# Substitutions in an antibody Fv against a helix-turn-helix regulator

The target is a helix-turn-helix transcriptional regulator from Spirochaetales.

Target sequence: MSYQKDFIANLKYYRSQKGYSQAKLAEACNCQPGTIGCIECGRQFPSFELLFKISDVLEINPADLFLRNASNSLFETRKIMQDEFVAYVENFVKEKF

Starting Fv, with VH and VL each numbered sequentially: VH: EVQLVESGGGLVQPGGSLRLSCAASEFNLSFYAMSWVRQAPGKGLEWVSVIRVLGTAYYADSVKGRFTISRDNSKNTLYLQMNSLRAEDTGVYYCARTYRGFFEYWGQGTLVTVSS VL: DIQMTQSPSSLSASVGDRVTITCQASQDISNALNWYQQKPGKAPKLLIFDSSNLQTGVPSRFSASGSGTDFTFTISSLQPEDIATYYCHQVMGHPRTFGQGTRLEIK

The predicted pose of the binder on its target:
Amino acid sequence: MSYQKDFIANLKYYRSQKGYSQAKLAEACNCQPGTIGCIECGRQFPSFELLFKISDVLEINPADLFLRNASNSLFETRKIMQDEFVAYVENFVKEKF
Amino acid sequence: EVQLVESGGGLVQPGGSLRLSCAASEFNLSFYAMSWVRQAPGKGLEWVSVIRVLGTAYYADSVKGRFTISRDNSKNTLYLQMNSLRAEDTGVYYCARTYRGFFEYWGQGTLVTVSS
Amino acid sequence: DIQMTQSPSSLSASVGDRVTITCQASQDISNALNWYQQKPGKAPKLLIFDSSNLQTGVPSRFSASGSGTDFTFTISSLQPEDIATYYCHQVMGHPRTFGQGTRLEIK
């Protein structure tokens, strides 16, 4: 399974769990109404800026979107991976934005 | 193990102010959404505020304009500035590490009493 | 606002009993429902997240299920240390809201 497929599956799961339609999430992230749909159908990748906005709106860690079978991941493994990856991503975001 | 320790509660008159602190240990506070949740004596739990990782803050309608959530990442500490306090703000205030909206770990709470 | 209604408000049971608490949401919240235990004089503790997943360190006698609007929390064999108030908590809509709580006592 490719990383893009994992990303799409995780995005759909967390978006749906929080009751967001694709359009509603796009509005909350201040991007074009069709952007989330394009990402979820595999036609487009998010920018890092959009990735972090999505994660912030959904109140998840950006790493959650890249975990393989995130809904089935062991809690301890997810936590360790989240802590390390989030540190890198957070520092990058603070430096660029 | 994750630990959260609240402080700064006390007795205050209506219209007064308090600043609550929540010291975090065993995790980096800057990577998580953090919340305040309160409980009036003998009553249930009420969400008060959340600060998201990128710094956006949200508040319950009952405290908007009066309370401000903030954090100091260098001190690994969360704050709640409470102004214009009212009797209905009386209760135990918990800080909580927040993940996907739910409260993974809670502090022991600090009591705020608003009384004449 | 999404209202959460717990039943019963209080419950008395004997050690070893199966205890069931229900929580109903005023609208569909998918599986965005959590359960907390608050023992007397203590802070709340997360027991269950995403409707049915046990938090690390929570005993297996605790379980939960449900999706949409109707959710169930169960203690398969009540123990003395389970004296507490139990809260459901929805995290689909803003504001996040709790049920009113169910106070559990031992006969």

All structures here are computer-generated, and their effects on binding are predicted rather than measured.

## VH Asn28Ser + VL Ala32Asn

VH Asn28 has no steady contact with the target, and VL Ala32 only grazes the target's Gln17. Does this mutant show enhanced predicted affinity over the starting sequence?

Yes, and it becomes the parent sequence. VH Ser28 brushes target Glu90 and Lys94, while VL Asn32 hydrogen-bonds to target Lys18 and the backbone of Gln17. The new bonds are the likelier explanation, though the substitutions are tested together.

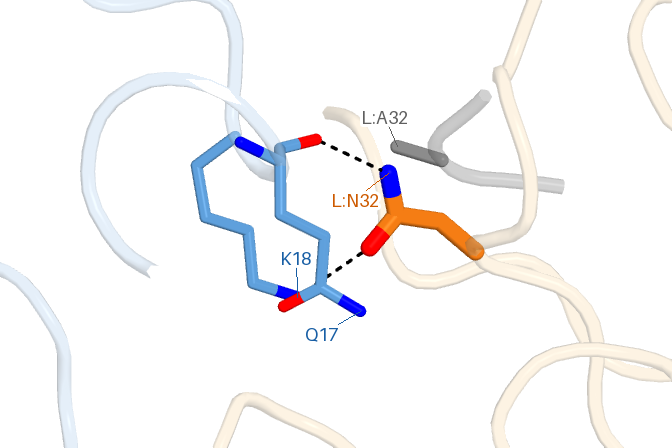
VL Ala32Asn beside Gln17 and Lys18, with the old side chain gray, the new one orange and target residues blue. The close-ups each come from a single predicted structure, whose polar contacts are dashed; the text follows the consensus of the predictions, so the two can differ.

## VH Arg100Asn

VH Arg100, in CDR-H3, rests against target Tyr14 and Ile60 and hydrogen-bonds to Gln17, with its backbone bonding to Lys18 and Glu59. Does asparagine make the binder stick better in the model?

Yes, it improves predicted binding and is carried forward. VH Asn100 keeps those bonds and adds a side-chain bond to target Lys18. A short, neutral amide probably sits more comfortably beside that lysine than another positive charge does.

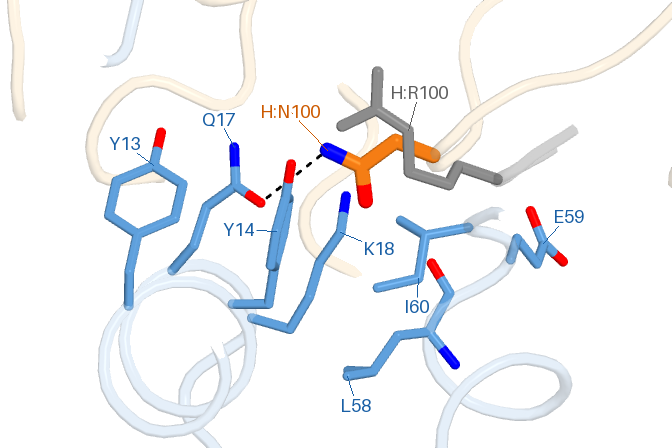
VH Arg100Asn among target Tyr14, Gln17, Lys18, Glu59 and Ile60.

## VH Phe31His + VL Asn31Val

VH Phe31 lies against target Glu90, and VL Asn31 hydrogen-bonds to target Tyr13 and Gln17. Is predicted binding increased, decreased or unchanged?

It is sharply decreased, so the parent sequence stays. VH His31 only skims target Asn61, and VL Val31, whose side chain cannot hydrogen-bond, has no steady partner. Either loss could matter.

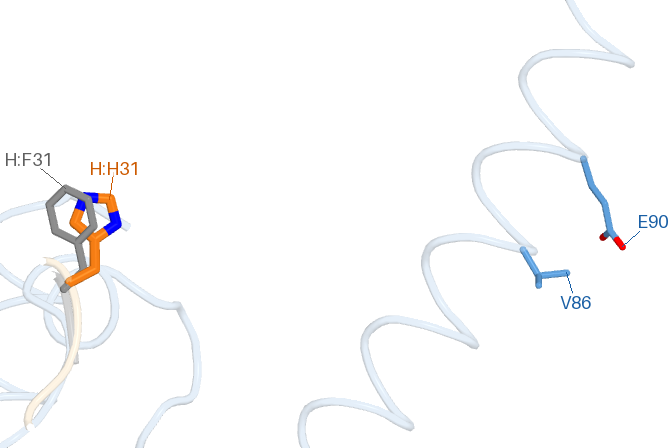
VH Phe31His with target Val86 and Glu90.

## VL Phe49Pro + VL Val91Ile

VL Phe49, a framework residue, touches target Phe75, while the backbone of VL Val91 bonds to target Lys18. Is this mutant's predicted affinity enhanced?

No, it is greatly diminished, and the pair is dropped. VL Pro49 still meets target Phe75, but VL Ile91 loses the Lys18 bond. The pose shifts, and VH Arg52 lets go of target Val57. Proline may distort the framework, or isoleucine may crowd the lysine.

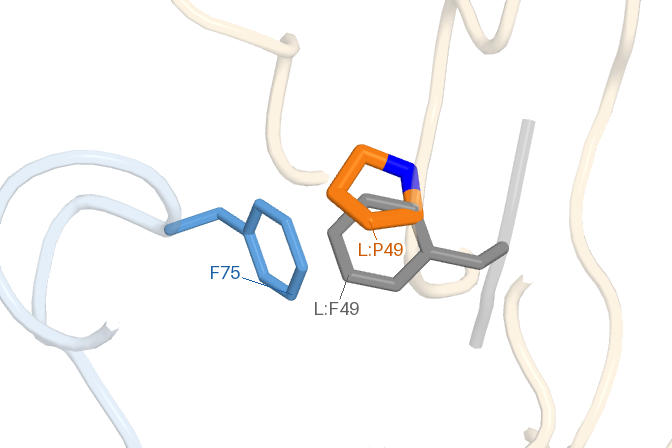
VL Phe49Pro beside target Phe75.

## VH Phe31His + VL Met92Trp

VH Phe31 contacts target Glu90, and VL Met92 leans on target Lys18. Do histidine and tryptophan help the modelled binder stick?

No, predicted binding gets worse, and neither is kept. VH His31 meets target Val86 instead, and VL Trp92 covers target Lys18 and Gly19. The contacts show no clear cause, although VH His31 has now appeared in two weaker mutants.

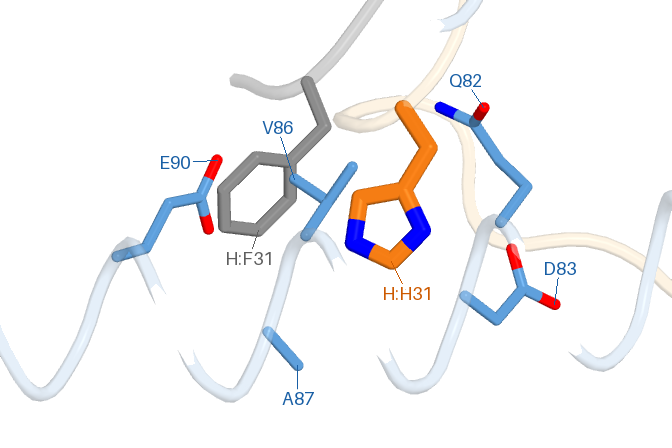
VH Phe31His near target Asp83, Val86 and Glu90.

## VL Phe49Ile + VL Asp50Pro

VL Phe49 sits against target Phe75, and VL Asp50 hydrogen-bonds to target Gln17. Does predicted binding rise, fall or hold?

It falls, leaving the parent sequence in place. VL Ile49 preserves the contact with target Phe75, but VL Pro50 cannot supply the Gln17 bond, and VL Asn31 loses its bond to target Tyr13. Disruption of this polar patch is a plausible cause.

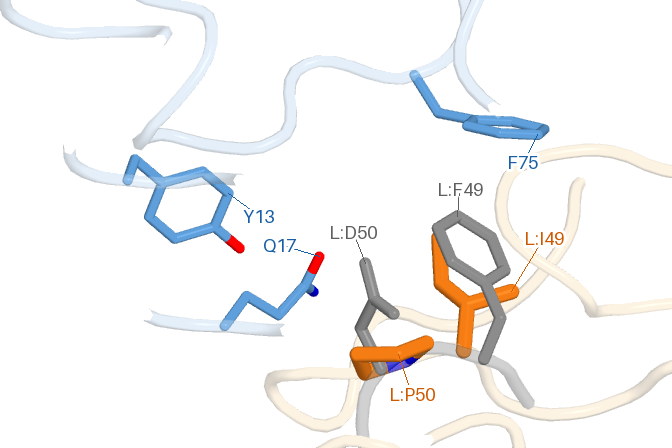
VL Phe49Ile + VL Asp50Pro with target Tyr13, Gln17 and Phe75.

## VH Val53Ser + VH Tyr99His

VH Val53 bonds to target Asp56 through its backbone. VH Tyr99 contacts target Ile60 and hydrogen-bonds to Asp64. Does the mutant have higher computed affinity than the parent sequence?

Yes, and both substitutions are adopted. VH Ser53 keeps the backbone bond, while VH His99 stays against target Ile60 and bonds to both Asp64 and Arg78. Histidine can donate and accept hydrogen bonds, which may suit these oppositely charged partners, but serine could also contribute.

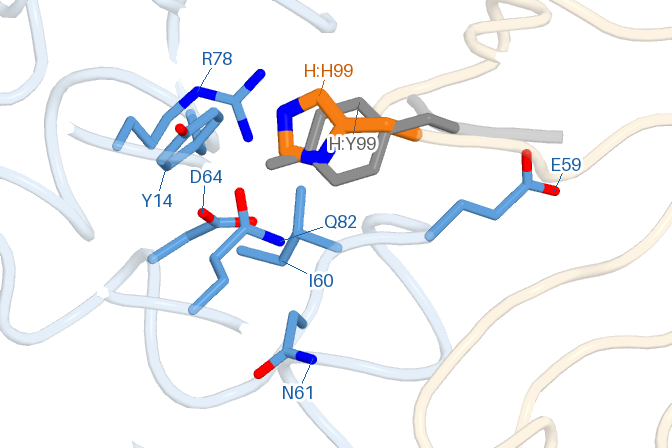
VH Tyr99His with target Ile60, Asp64 and Arg78.

## VH Asn100Asp

The side chain of VH Asn100 bonds to target Gln17 and Lys18, and the residue also touches Tyr14 and Ile60. Does a negative charge here improve predicted binding?

No, it stays roughly where it was, and asparagine is retained. VH Asp100 forms a salt bridge with target Lys18 but loses Ile60, and VL Val91 loses its bond to that lysine. The gains and losses may cancel.

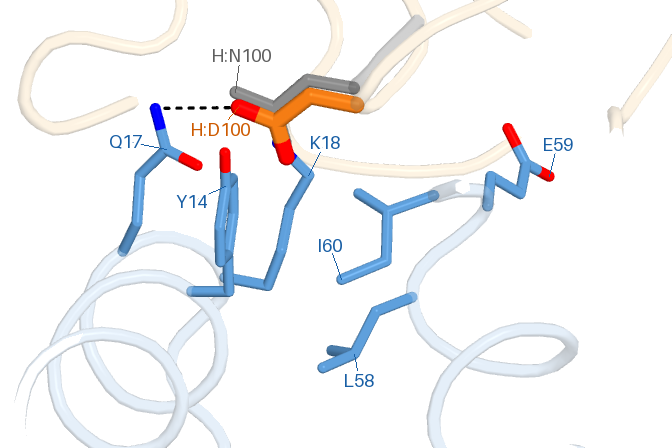
VH Asn100Asp beside target Tyr14, Gln17, Lys18 and Ile60.

## VH Phe31Leu + VH Gly101His

VH Phe31 now nestles among target Phe52, Pro62, Val86 and Glu90, while VH Gly101 grazes target Glu59. Is modelled binding increased, decreased or unchanged?

It is much decreased, and the mutant is set aside. VH Leu31 keeps only target Glu90. VH His101 presses against target Lys18 and Glu59, and VH His99 loses target Ile60. Both lost aromatic packing and crowding in CDR-H3 are possible reasons.

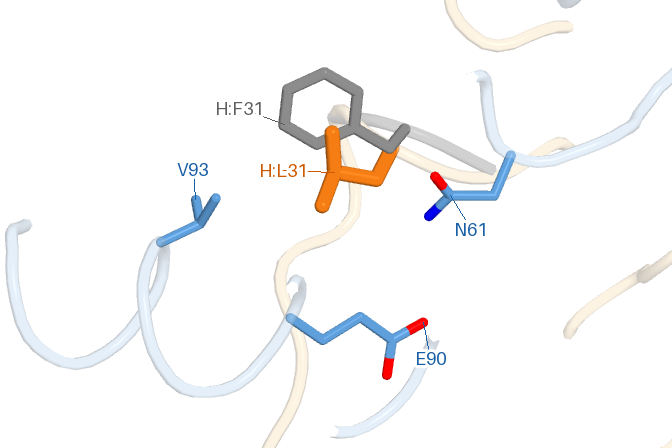
VH Phe31Leu near target Asn61, Glu90 and Val93, with the old binder laid onto the new pose.

## VH Gly55Phe + VL Ser30Arg

VH Gly55 lightly touches target Asp56, as VL Ser30 does target Gln17. Do larger side chains enhance predicted affinity?

No, it is comparable, so the parent sequence stands. VL Arg30 lies along target Gln17, but VH Phe55 finds no steady partner and VH Leu54 loses target Phe52. The added bulk seems to bring no net benefit.

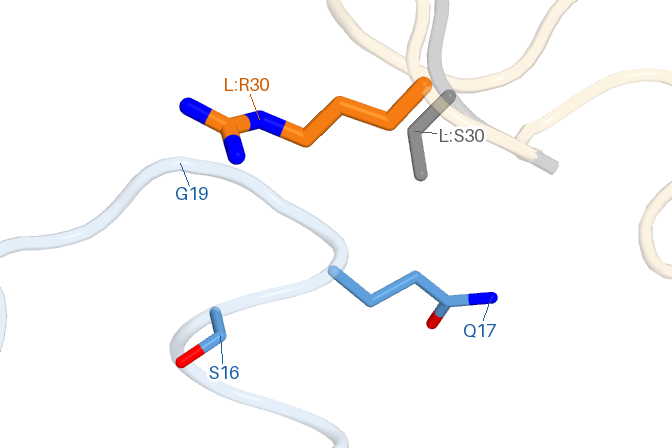
VL Ser30Arg with target Ser16, Gln17 and Gly19.

## VH Ser53Gly + VH Leu54Glu

Both CDR-H2 residues bond to target Asp56 through their backbones, and VH Leu54 also covers target Phe52, Lys53 and Asp56. Is this mutant expected to stick better?

No, predicted binding is far worse, and the pair is discarded. The backbone bonds survive and VH Glu54 gains a salt bridge to target Lys53, but it loses Phe52 and brings a negative charge close to Asp56. Repulsion and lost hydrophobic contact probably outweigh the bridge, and glycine may also loosen the loop.

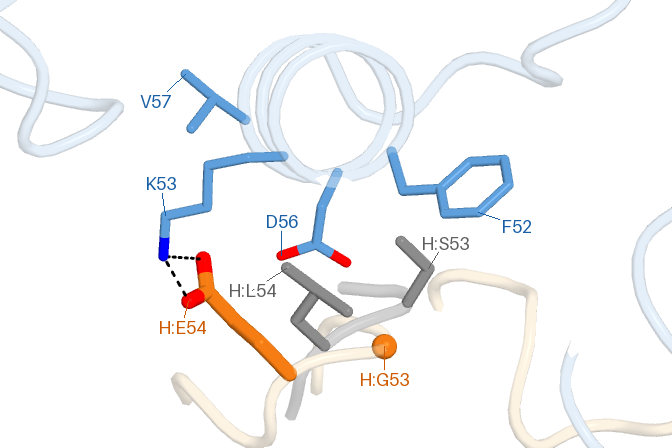
VH Ser53Gly + VH Leu54Glu beside target Phe52, Lys53, Asp56 and Val57.

## VL Val91Ser

VL Val91, in CDR-L3, holds target Lys18 with a backbone hydrogen bond. Does serine increase predicted binding, decrease it or leave it unchanged?

It increases it, giving a new parent sequence. VL Ser91 makes the same bond, so its own contacts do not explain the gain. A smaller, polar residue may leave more room for the lysine, which would also fit the earlier isoleucine mutant.

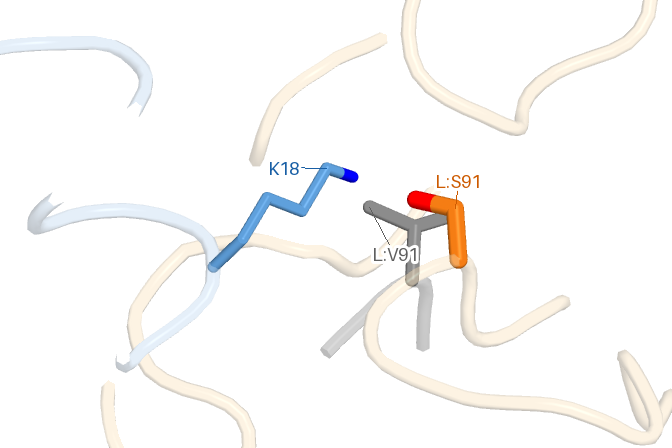
VL Val91Ser beside target Lys18.

## VH Asn100Arg + VL Asn53Ile

VH Asn100 bonds to target Gln17, Lys18 and Glu59, while VL Asn53 just reaches target Phe75. Does this mutant show enhanced computed affinity?

No, it is diminished, and the substitutions are not kept. VH Arg100 loses the bonds to target Gln17 and Lys18, VL Ile53 has no steady contact, and VH Arg52 trades its salt bridge with target Glu59 for one with Asp56. This fits the earlier preference for asparagine at VH 100, though isoleucine may share the cost.

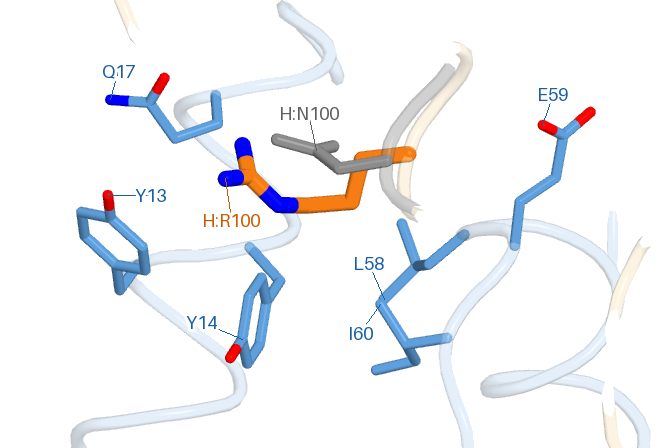
VH Asn100Arg near target Tyr14, Gln17, Glu59 and Ile60, with the old binder laid onto the new pose.

## VH Arg52His + VL Asn31Thr

VH Arg52 stretches across target Asp56, Val57 and Glu59, bonding to the Val57 backbone and forming a salt bridge with Glu59. VL Asn31 bonds to target Tyr13 and Gln17. Do shorter polar residues hold on better in the model?

No, predicted binding is far worse, and the parent sequence remains. VH His52 hydrogen-bonds to target Glu59 and the Asp56 backbone but lacks the salt bridge, and VL Thr31 loses both of asparagine's bonds. Polarity alone seems insufficient without the reach or charge.

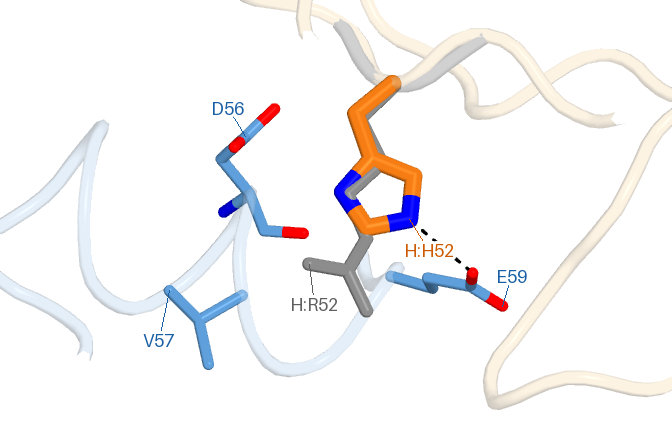
VH Arg52His with target Asp56, Val57 and Glu59, the old binder laid onto the new pose.

## VL His94Tyr

VL His94 hydrogen-bonds to target Glu59. With tyrosine, does predicted binding go up, go down or stay level?

It stays about level, and histidine is kept. VL Tyr94 bonds to the same glutamate, suggesting that either donor serves.

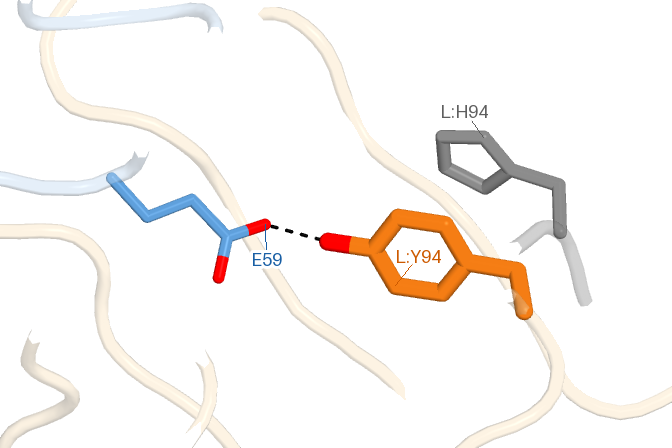
VL His94Tyr beside target Glu59.

## VH Arg52Tyr + VL Asn53Met

VH Arg52 grips target Val57 and Glu59, while VL Asn53 brushes target Phe75. Is predicted affinity enhanced in this mutant?

No, it is greatly diminished, and the pair is dropped. The model cannot place this binder reliably, so there are no contacts to interpret. Losing arginine's salt bridge is a reasonable suspect, as in the VH His52 mutant.

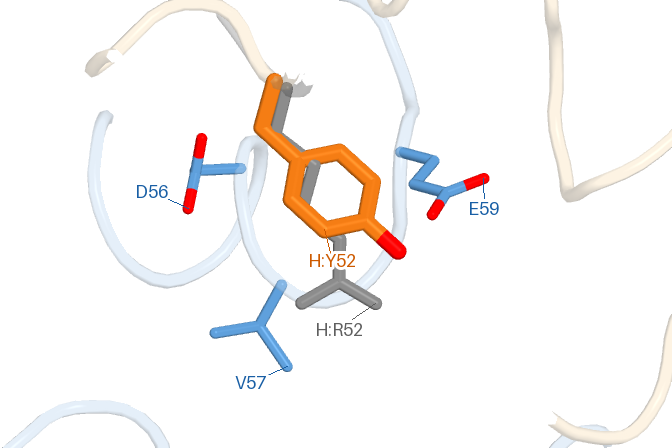
VH Arg52Tyr near target Asp56, Val57 and Glu59, with the mutant laid onto the earlier design's pose.

## VL Asn32Val

VL Asn32 hydrogen-bonds to target Lys18 and the Gln17 backbone. Does valine make the binder stick better, according to the prediction?

No, it makes modelled binding far worse, so asparagine stays. VL Val32 touches target Gln17 but forms neither bond. The pose shifts, and VL Asn31 loses its bond to target Tyr13. This lone substitution suggests that the amide anchors CDR-L1.

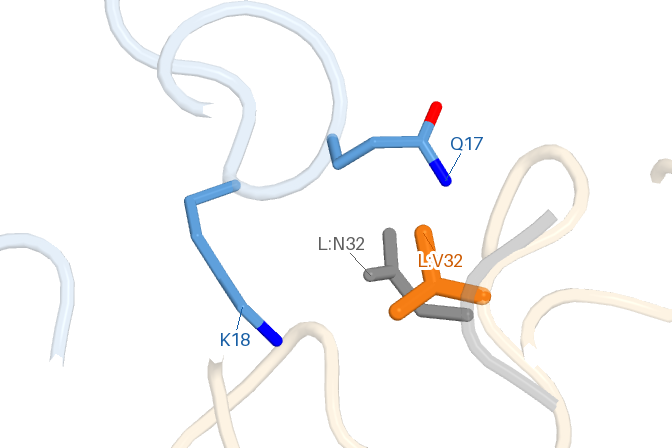
VL Asn32Val beside target Gln17 and Lys18, with the old binder laid onto the new pose.

## VH Thr98Val + VL Ser30Leu

VH Thr98 makes only glancing contact with target Glu59, as does VL Ser30 with target Gln17. Is predicted binding increased, decreased or unchanged?

It is increased, and both are carried forward. VH Val98 settles against target Glu59 and VL Leu30 against target Gln17, while VH Tyr32 gains a bond to target Gln82. Closer nonpolar packing may help, but neither substitution is isolated, and arginine at VL 30 also reached that glutamine without a gain for its mutant.

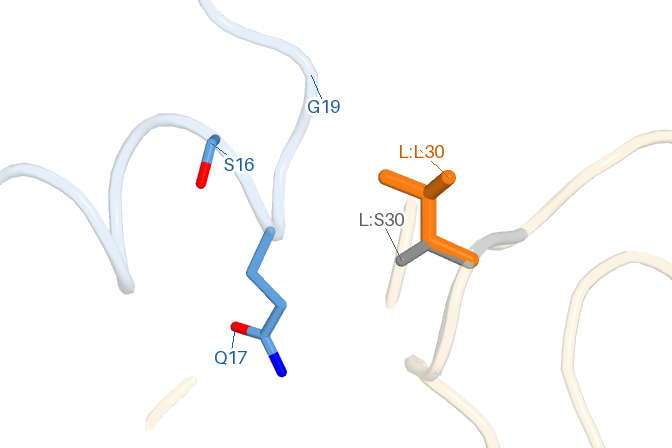
VL Ser30Leu near target Ser16, Gln17 and Gly19, with the old binder laid onto the new pose.

## The overall best design

The best design carries VH Asn28Ser + Val53Ser + Thr98Val + Tyr99His + Arg100Asn and VL Ser30Leu + Ala32Asn + Val91Ser. It is predicted to bind far better than the start, and its interface is modelled with confidence.

Final sequence: VH: EVQLVESGGGLVQPGGSLRLSCAASEFSLSFYAMSWVRQAPGKGLEWVSVIRSLGTAYYADSVKGRFTISRDNSKNTLYLQMNSLRAEDTGVYYCARVHNGFFEYWGQGTLVTVSS VL: DIQMTQSPSSLSASVGDRVTITCQASQDILNNLNWYQQKPGKAPKLLIFDSSNLQTGVPSRFSASGSGTDFTFTISSLQPEDIATYYCHQSMGHPRTFGQGTRLEIK

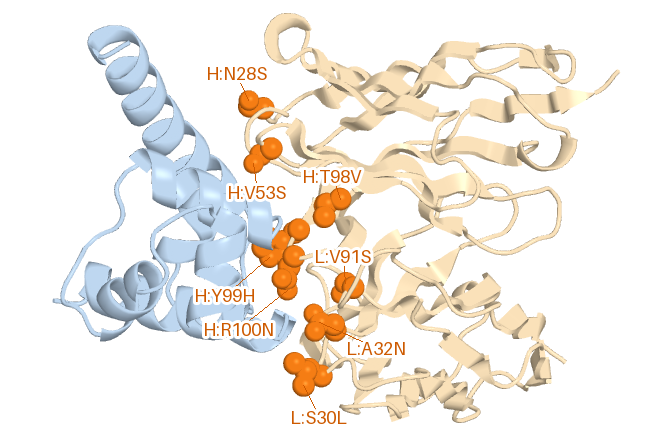
The final complex, with the target pale blue, the binder pale orange and side chains that differ from the start as orange spheres.

## What this target wants from a binder

Around target Tyr13, Gln17 and Lys18, the predictions favor compact hydrogen-bonding side chains: asparagine at VL 31, VL 32 and VH 100, aspartate at VL 50 and serine at VL 91. The evidence is cleanest for VL 32, VL 91 and VH 100, which were each changed alone.

Along target Asp56 to Glu59, they favor arginine at VH 52, a hydrophobic residue at VH 54 and a donor such as histidine or tyrosine at VL 94. The best design also has VH His99 between target Asp64 and Arg78, VH Phe31 against target Pro62 and Val86, and nonpolar residues at VH 98 and VL 30. Apart from VL 94, these preferences rest on paired substitutions and are less certain.

The predictions argue against replacing the CDR-L1 amides with valine or threonine, putting arginine beside target Lys18 or placing an acid beside target Asp56. Mutants with proline at VL 49 or 50, or histidine at VH 101, also fare poorly. A new salt bridge is no guarantee of better predicted binding when it comes at the expense of existing contacts.